The starting design is an 88-residue helical minibinder that lays its first helix across a chorismate mutase domain-containing protein from Candidatus Nanohaloarchaea. All structures and outcomes here are computed rather than measured, and real binding may differ.

Target sequence: MDIEEARRDIDQANKNIVSDVRDRMDAVLEIADRKGREDAEIRDREREEEVKQQFEDLYESKKLPPERGREMAELLIETAVDVQEEVLDR

Starting design: SREEEDRALIQTMRAVMKADLGWAFGEFKKAYRAVVEGGDEEEGRRRLEALLARVRREAEPEQAEEIVRRMREAFRFAIERGRALRAQ

Predicted starting complex, target first:
């Protein structure tokens, strides 16, 4: 595999990542719809810690730095909060 | 109620995302704010109808009608809330 081919693989991986972030956001909004939560209930700190731990473990399972997995989870959580706050901002 | 309004907004966002028309939610919020913040129901309705026409042109028919249904329902809450705020 030459460098150009590896760069195309990276580009495709980036697209897949964003597609999965969108799918994650769809699921977050489905949960919000089903639970009927208000702005004050957008955040669930206990659940957020579970997600951070999940990513830490997943990164470690792939021999990636676990602390970066936790940071990835934080970014996804804040993305979800940001989108929900924008949706509910009147 | 506040909960029903929030749910209608969530359902509207879900519909526009499913159709890959995320831009439409921002336009919907402009119509919504014209009513609630601006007190201008006619401007809000004008913006809404223009948006719905564009959605029907750009989305697949079944998805377009779902978006139209959701936006009309959520917009009703904007009208109700705008009127309630003016009555205070």
């Amino acid at each position: 595999m030459d460098i150009e081919e590896a760069r195309r693989d990276i580009d495709q991986a980036n697209k897949n990542i964003v597609s999965d972030v969108r799918d994650r956001m769809d699921a977050v909004l489905e949960i919000a719809d089903r639970k009927g939560r208000e702005d004050a209930e957008i955040r669930d700190r206990e659940r957020e810690e579970e997600v951070k731990q999940q990513f830490e473990d997943l990164y470690e399972s792939k021999k990636l730095p676990p602390e970066r997995g936790r940071e990835m989870a934080e970014l996804l959580i804040e993305t979800a909060v940001d989108v929900q706050e924008e949706v509910l901002d009147r | 109620s506040r909960e029903e309004e929030d749910r209608a907004l969530i359902q509207t966002m879900r519909a526009v995302m499913k159709a890959d028309l995320g831009w439409a939610f921002g336009e919907f919020k402009k119509a919504y704010r014209a009513v609630v913040e601006g007190g201008d129901e006619e401007e809000g309705r004008r913006r809404l109808e223009a948006l719905l026409a564009r959605v029907r042109r750009e989305a697949e028919p079944e998805q377009a009608e779902e978006i139209v249904r959701r936006m009309r329902e959520a917009f009703r809450f904007a009208i109700e809330r705008g009127r309630a705020l003016r009555a205070q």

Binder I10, M13 and M17 of helix 1, with F25 of helix 2, cover a hydrophobic patch formed by target M25, L29, A32, V87 and L88. At one edge, binder R7, Q11 and R14 converge on target D33, which shares a helix with the acidic D26 and E30. At another, several binder side chains surround the target's last residue, R90. The starting design is the first reference, and only a mutant that outperforms the reference replaces it.

## Mutant 1: E5M/I10T/F25L

Binder E5 forms a salt bridge with target R90, I10 rests against target L29, A32, D33 and L88, and F25 touches target V87. With all three replaced, computed binding falls sharply. No reliable bound arrangement emerges. Losing a charge pair while shrinking two hydrophobic side chains may be responsible, but the effects cannot be separated.

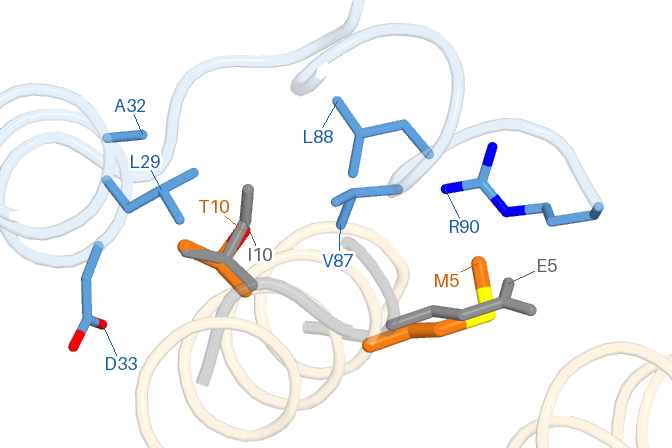
I10T and E5M superposed on the reference pose near target L29, L88 and R90, with old side chains gray, new ones orange and target residues blue. Only one of the repeated predictions is pictured each time, with dashes for its possible hydrogen bonds; the text goes by what most predictions agree on, which may be fewer bonds.

## Mutant 2: I10M

Methionine replaces the branched isoleucine lying against target L29, A32, D33 and L88. The mutant underperforms in silico. M10 keeps target A32 and L88 but trades L29 and D33 for Q84 and V87, and binder R7 loses its hydrogen bond to the target D33 backbone. The flexible chain may hold the L29 side of the patch less well.

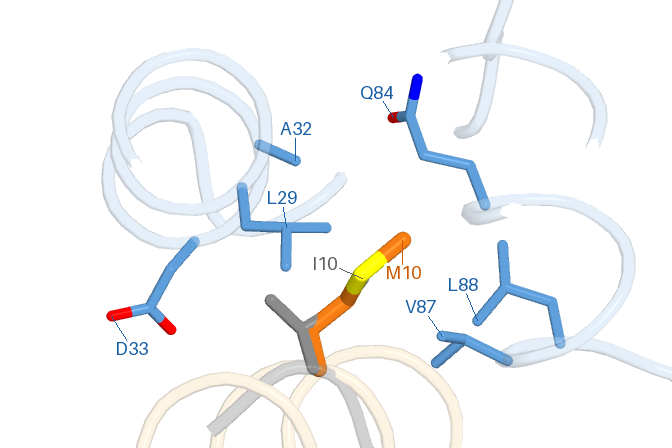
I10M among target L29, A32, D33, Q84, V87 and L88.

## Mutant 3: R2K/I10V/R14Y

Along helix 1, R2 pairs with target D39, I10 covers the hydrophobic patch, and R14 pairs with target D33 while lying across L29 and E30. The calculation strongly disfavors this combination and cannot place the binder with confidence. A smaller side chain on the patch and a lost positive charge beside the target's acids are both plausible causes.

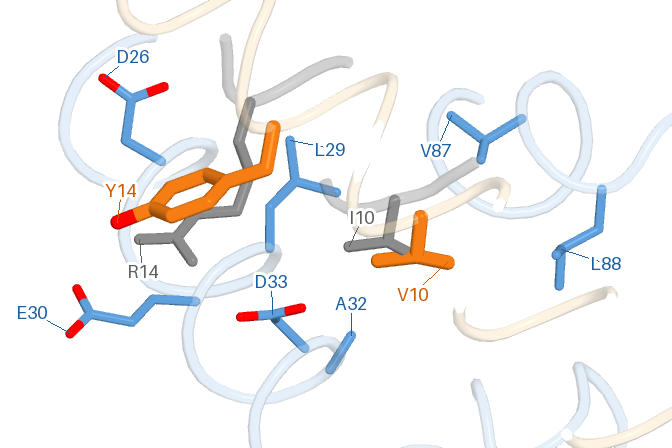
I10V and R14Y near target D26, L29, E30, D33 and L88.

## Mutant 4: D6R

Binder D6, in helix 1, touches target L88 and pairs with R90, although it also lies near the target's acidic D39. Reversing its charge is expected to hurt. R6 still reaches L88, but the salt bridge disappears, and binder R2 and E5 no longer rest against R90. Another positive charge probably unsettles this target arginine.

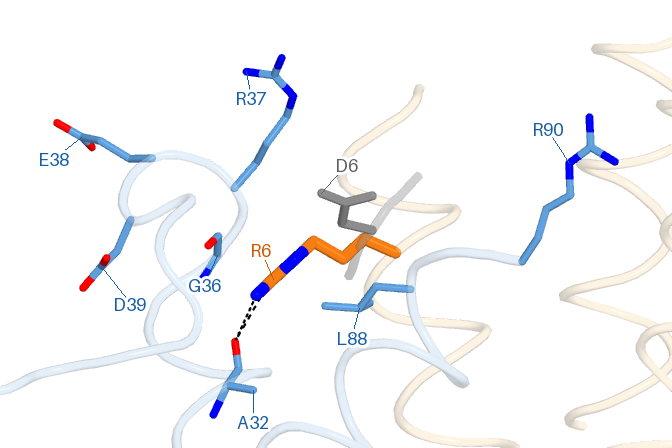
D6R near target R37, D39, L88 and R90.

## Mutant 5: K18Y/E37Q/R81S

Binder K18 (helix 1) grazes target R22, E37 (helix 2) grazes target R90, and R81 (helix 4) lies against R90 despite their like charges. Computed binding stays about level. Y18 remains marginal, Q37 hydrogen-bonds to the R90 backbone, and S81 makes no lasting contact. Binder R33 replaces Y32 against R90, so gains and losses may cancel.

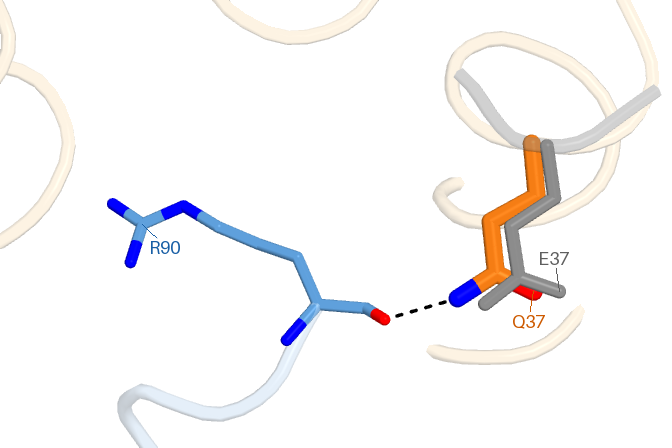
E37Q beside target R90.

## Mutant 6: R2K

This change keeps the positive charge of binder R2, which pairs with target D39 and touches R90. The calculation has no clear preference. K2 stays by R90 without the D39 bridge, while binder R14 gains a bridge to target D26. This tolerance suggests that I10V, R14Y or both drove the decline in mutant 3.

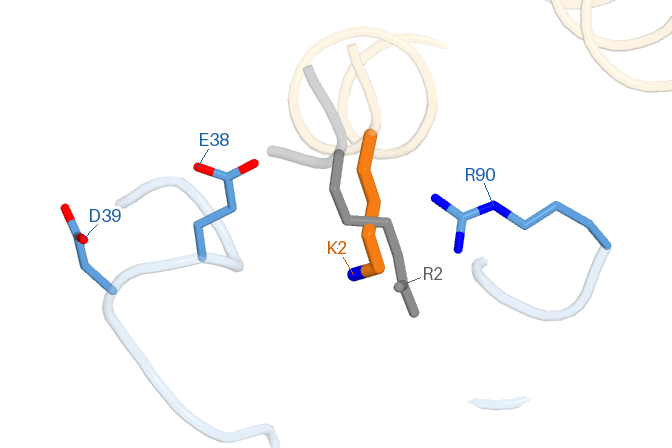
R2K near target E38, D39 and R90.

## Mutant 7: Q11R

Binder Q11, midway along helix 1, touches target D33 and hydrogen-bonds to it. With arginine here, the design outperforms the reference in silico, and Q11R is carried forward. R11 forms a salt bridge with D33, while binder R14 switches from D33 to target D26 and E30. Binder R7 adds a hydrogen bond to the target R34 backbone. The benefit likely comes from spreading positive partners along the target's row of acids.

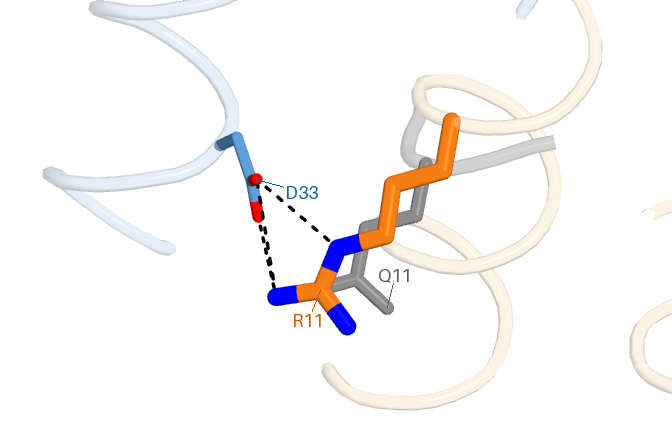
Q11R beside target D33.

## Mutant 8: I10F/R11Q/M17L

Binder I10 sits on the hydrophobic patch, R11 pairs with target D33, and M17 touches target R22 and M25. The triple mutant is expected to be a much weaker binder, and its position on the target is unresolved. Undoing Q11R probably contributes, but the roles of the two hydrophobic changes cannot be read from this combination.

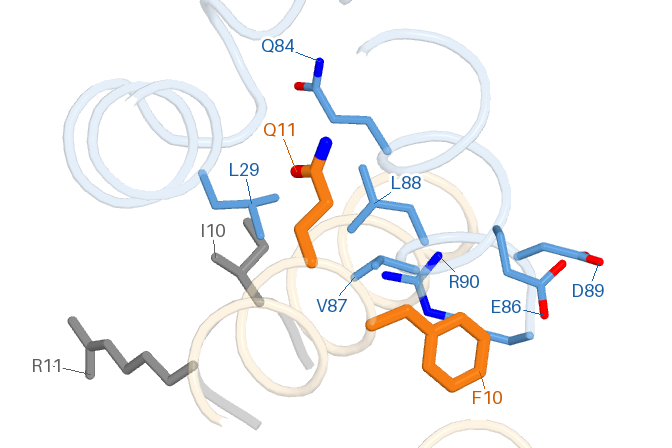
I10F and R11Q superposed on the reference pose, with target L29, Q84, V87, L88 and R90.

## Mutant 9: M13I

In the reference, M13 reaches from helix 1 to target L29 and V87. Computed binding goes down with isoleucine. I13 touches the same two residues, so its own contacts do not explain the result. Branching near the backbone may shift the helix, since binder D6 and R7 lose their links to target R37 and R34, respectively.

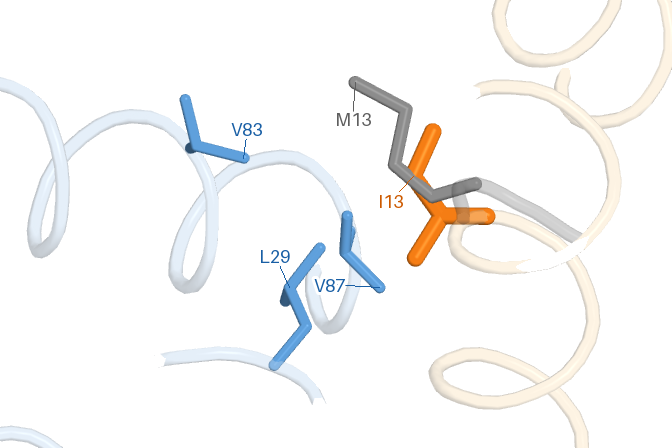
M13I near target L29, V83 and V87.

## Mutant 10: R14H

Binder R14 bridges target D26 and E30 and lies along L29. Histidine here underperforms in silico by a wide margin. H14 still touches L29 and E30, but both salt bridges vanish, and contacts gained elsewhere do not compensate. A short, mostly neutral side chain seems poorly suited to spanning two acids.

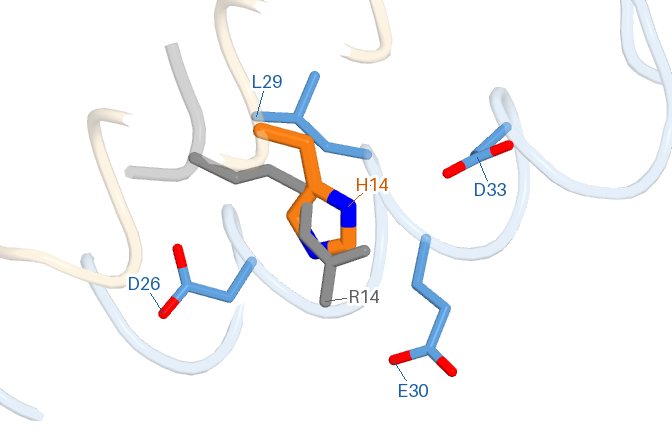
R14H near target D26, L29, E30 and D33.

## Mutant 11: R14N

Asparagine replaces the same arginine between target D26 and E30. The change is expected to hurt severely, and no dependable complex is predicted. Asparagine is polar but, like histidine, lacks arginine's reach and full charge, which suggests that hydrogen-bonding ability alone is insufficient here.

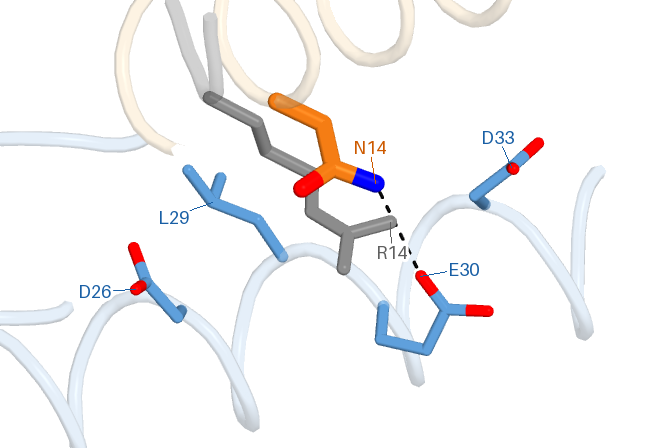
R14N near target D26, L29, E30 and D33.

## Mutant 12: E3Q

Near the start of helix 1, binder E3 touches target loop residues G36 and R37, close to the like-charged E38. The amide version performs about equally in silico. Q3 keeps only the G36 contact, and binder D6 and R7 lose their links to target R37 and R34. Relief of repulsion may offset these losses.

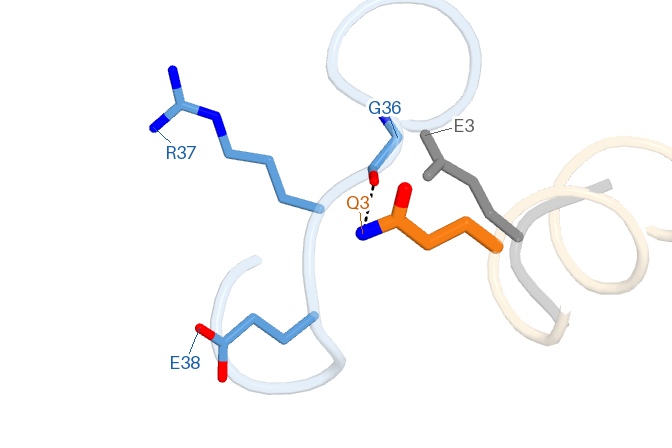
E3Q beside target G36, R37 and E38.

## Mutant 13: I10Y

An aromatic ring replaces the isoleucine against target L29, A32, D33 and L88. Computed binding is essentially unchanged, so I10 stays. Y10 keeps these neighbors and extends to target Q84 and V87, while binder E3 and D6 lose contact with target R37. The patch appears to have room for a ring, with the wider coverage perhaps balanced by losses at the loop.

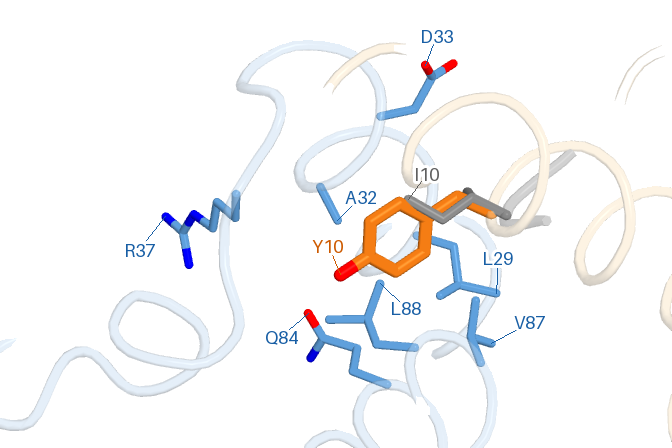
I10Y among target L29, A32, D33, R37, Q84, V87 and L88.

## Mutant 14: K29I

From helix 2, binder K29 hydrogen-bonds to the backbone of target E86 and D89. Isoleucine is heavily disfavored by the calculation. I29 makes neither bond and only brushes target R90. The lysine's amino group probably secures exposed carbonyls where the target helix ends, a role that a hydrocarbon side chain cannot fill.

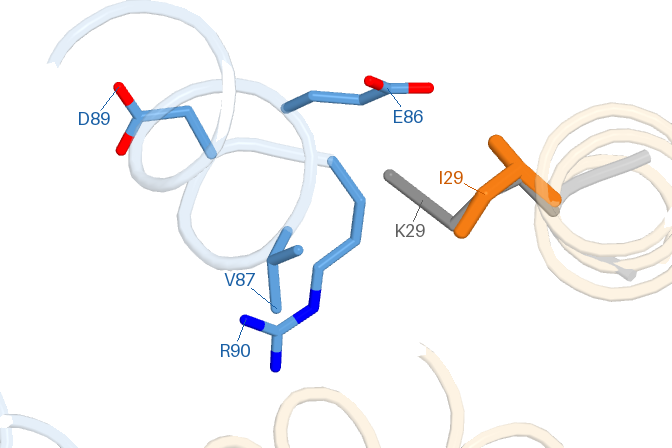
K29I near target E86, V87, D89 and R90.

## Mutant 15: E3L/D6L/L9F

Early in helix 1, E3 touches target G36 and R37, D6 pairs with target R37 and R90, and L9 lightly contacts target V87 and R90. Computed binding drops steeply when all three change, leaving no well-defined pose. Bulky nonpolar groups may suit this charged rim poorly, although no single change can be blamed.

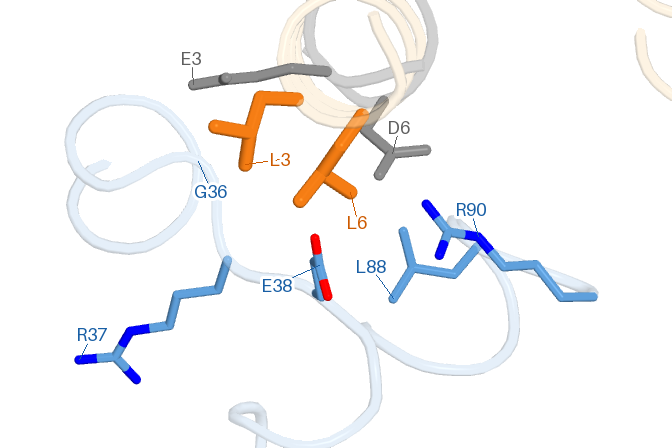
D6L and E3L near target G36, R37, E38, L88 and R90.

## Mutant 16: R2A/I10V/R81L

Binder R2 and R81 both lie against the like-charged target R90, while I10 covers the hydrophobic patch. This mutant is expected to be a far weaker binder, and its placement is uncertain. Any relief of repulsion appears insufficient. I10V, shared with mutant 3, may underfill the patch, but it is not isolated in either case.

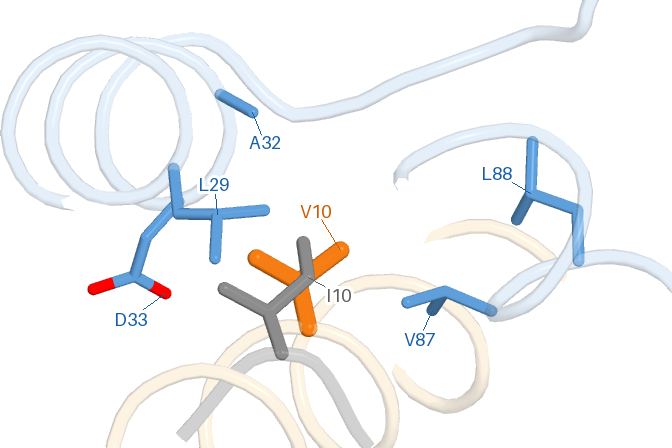
I10V among target L29, A32, D33, V87 and L88.

## Mutant 17: K18R

Binder K18, near the end of helix 1, has only a glancing contact with target R22. Arginine is favored by the calculation, and the reference becomes Q11R/K18R. R18 forms a salt bridge with target D26, although binder D6 loses its bridge to target R37. Since the charge is unchanged, arginine's longer reach and broader charged group likely make the difference.

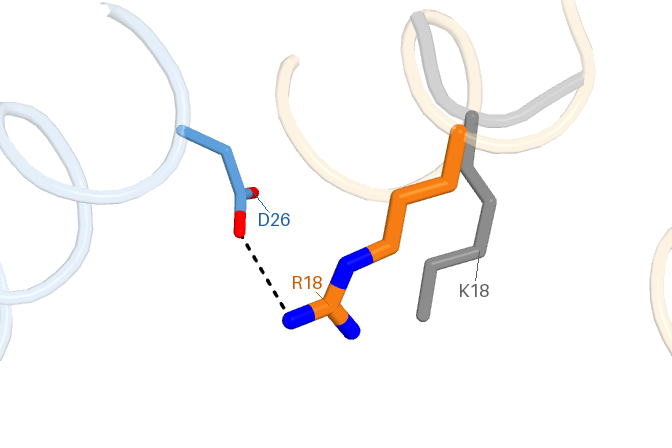
K18R beside target D26.

## Mutant 18: D6N

Binder D6 now touches target L88 and pairs with R90. Its neutral counterpart is expected neither to help nor to hurt, and the reference stands. N6 keeps L88 and hydrogen-bonds to both R90 and the target R37 backbone. These bonds apparently substitute for the salt bridge, suggesting that D6R suffered from added positive charge or bulk.

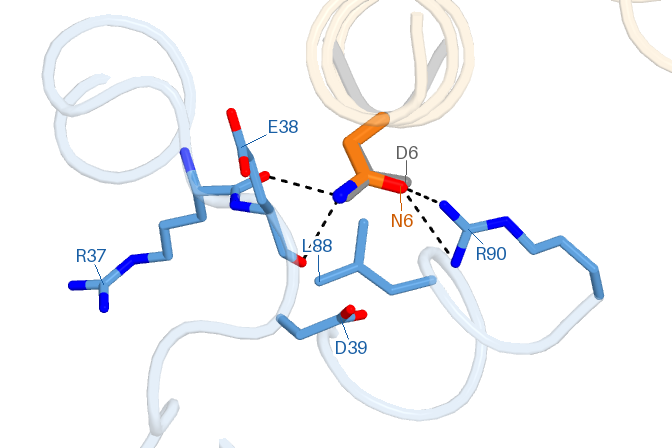
D6N near target R37, E38, D39, L88 and R90.

## Mutant 19: D6N/I10F/R81N

Binder D6 pairs with target R90, I10 contacts target L29, A32, D33 and L88, and binder R81 holds a positive charge against R90. Computed binding goes up, and all three changes are kept. N6 hydrogen-bonds as in mutant 18, F10 retains the isoleucine's neighbors while adding target R37, Q84 and V87, and N81 has no persistent contact.

Fuller coverage of the patch and less repulsion at R90 are plausible reasons. D6N alone makes little difference, and neither other change is isolated, so the credit belongs to the combination. The contrast with mutant 8 suggests that F10 can be judged only together with its accompanying changes.

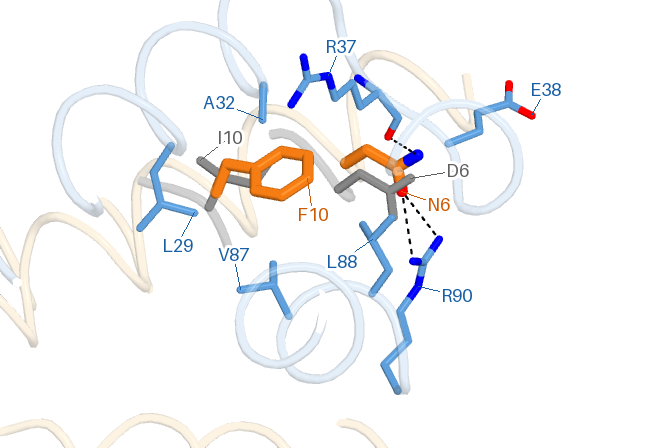
I10F and D6N near target L29, A32, R37, V87, L88 and R90.

## The final design

The best design overall is mutant 19, which carries D6N/I10F/Q11R/K18R/R81N. It far outperforms the starting design in silico, and its interface is predicted with confidence.

Final sequence: SREEENRALFRTMRAVMRADLGWAFGEFKKAYRAVVEGGDEEEGRRRLEALLARVRREAEPEQAEEIVRRMREAFRFAIENGRALRAQ

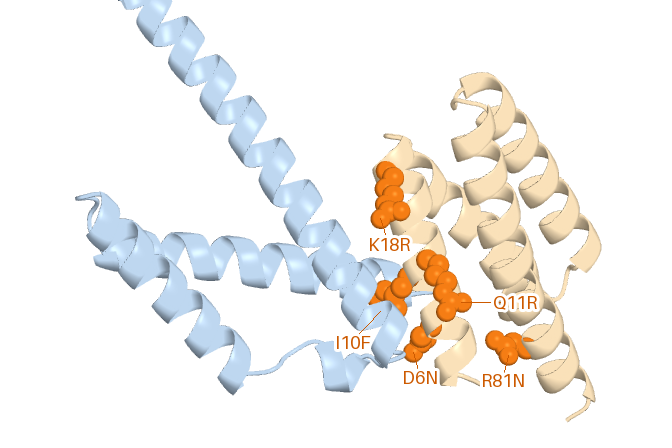
The whole final complex, with the target pale blue, the binder pale orange and side chains that differ from the start as orange spheres.

The predictions favor a hydrophobic center over target M25, L29, A32, V87 and L88, supplied by binder positions 10, 13, 17 and 25. Position 10 accepts isoleucine or an aromatic ring, with phenylalanine in the best combination. Methionine is disfavored there, and valine and threonine appear only in strongly disfavored combinations. Position 13 prefers methionine to isoleucine.

Beside this center, the calculation favors arginines at binder positions 11, 14 and 18, facing target D33, E30 and D26. On the other side, it favors lysine at binder position 29, bonded to the backbone of target E86 and D89. The costliest single changes replace binder R14 or K29 with shorter, largely uncharged side chains.

The rim around target R37 and R90 is more permissive in the predictions. It tolerates conservative polar changes at binder positions 2 and 3, and either aspartate or asparagine at position 6. It disfavors arginine at position 6 and the combined introduction of bulky nonpolar side chains at positions 3, 6 and 9.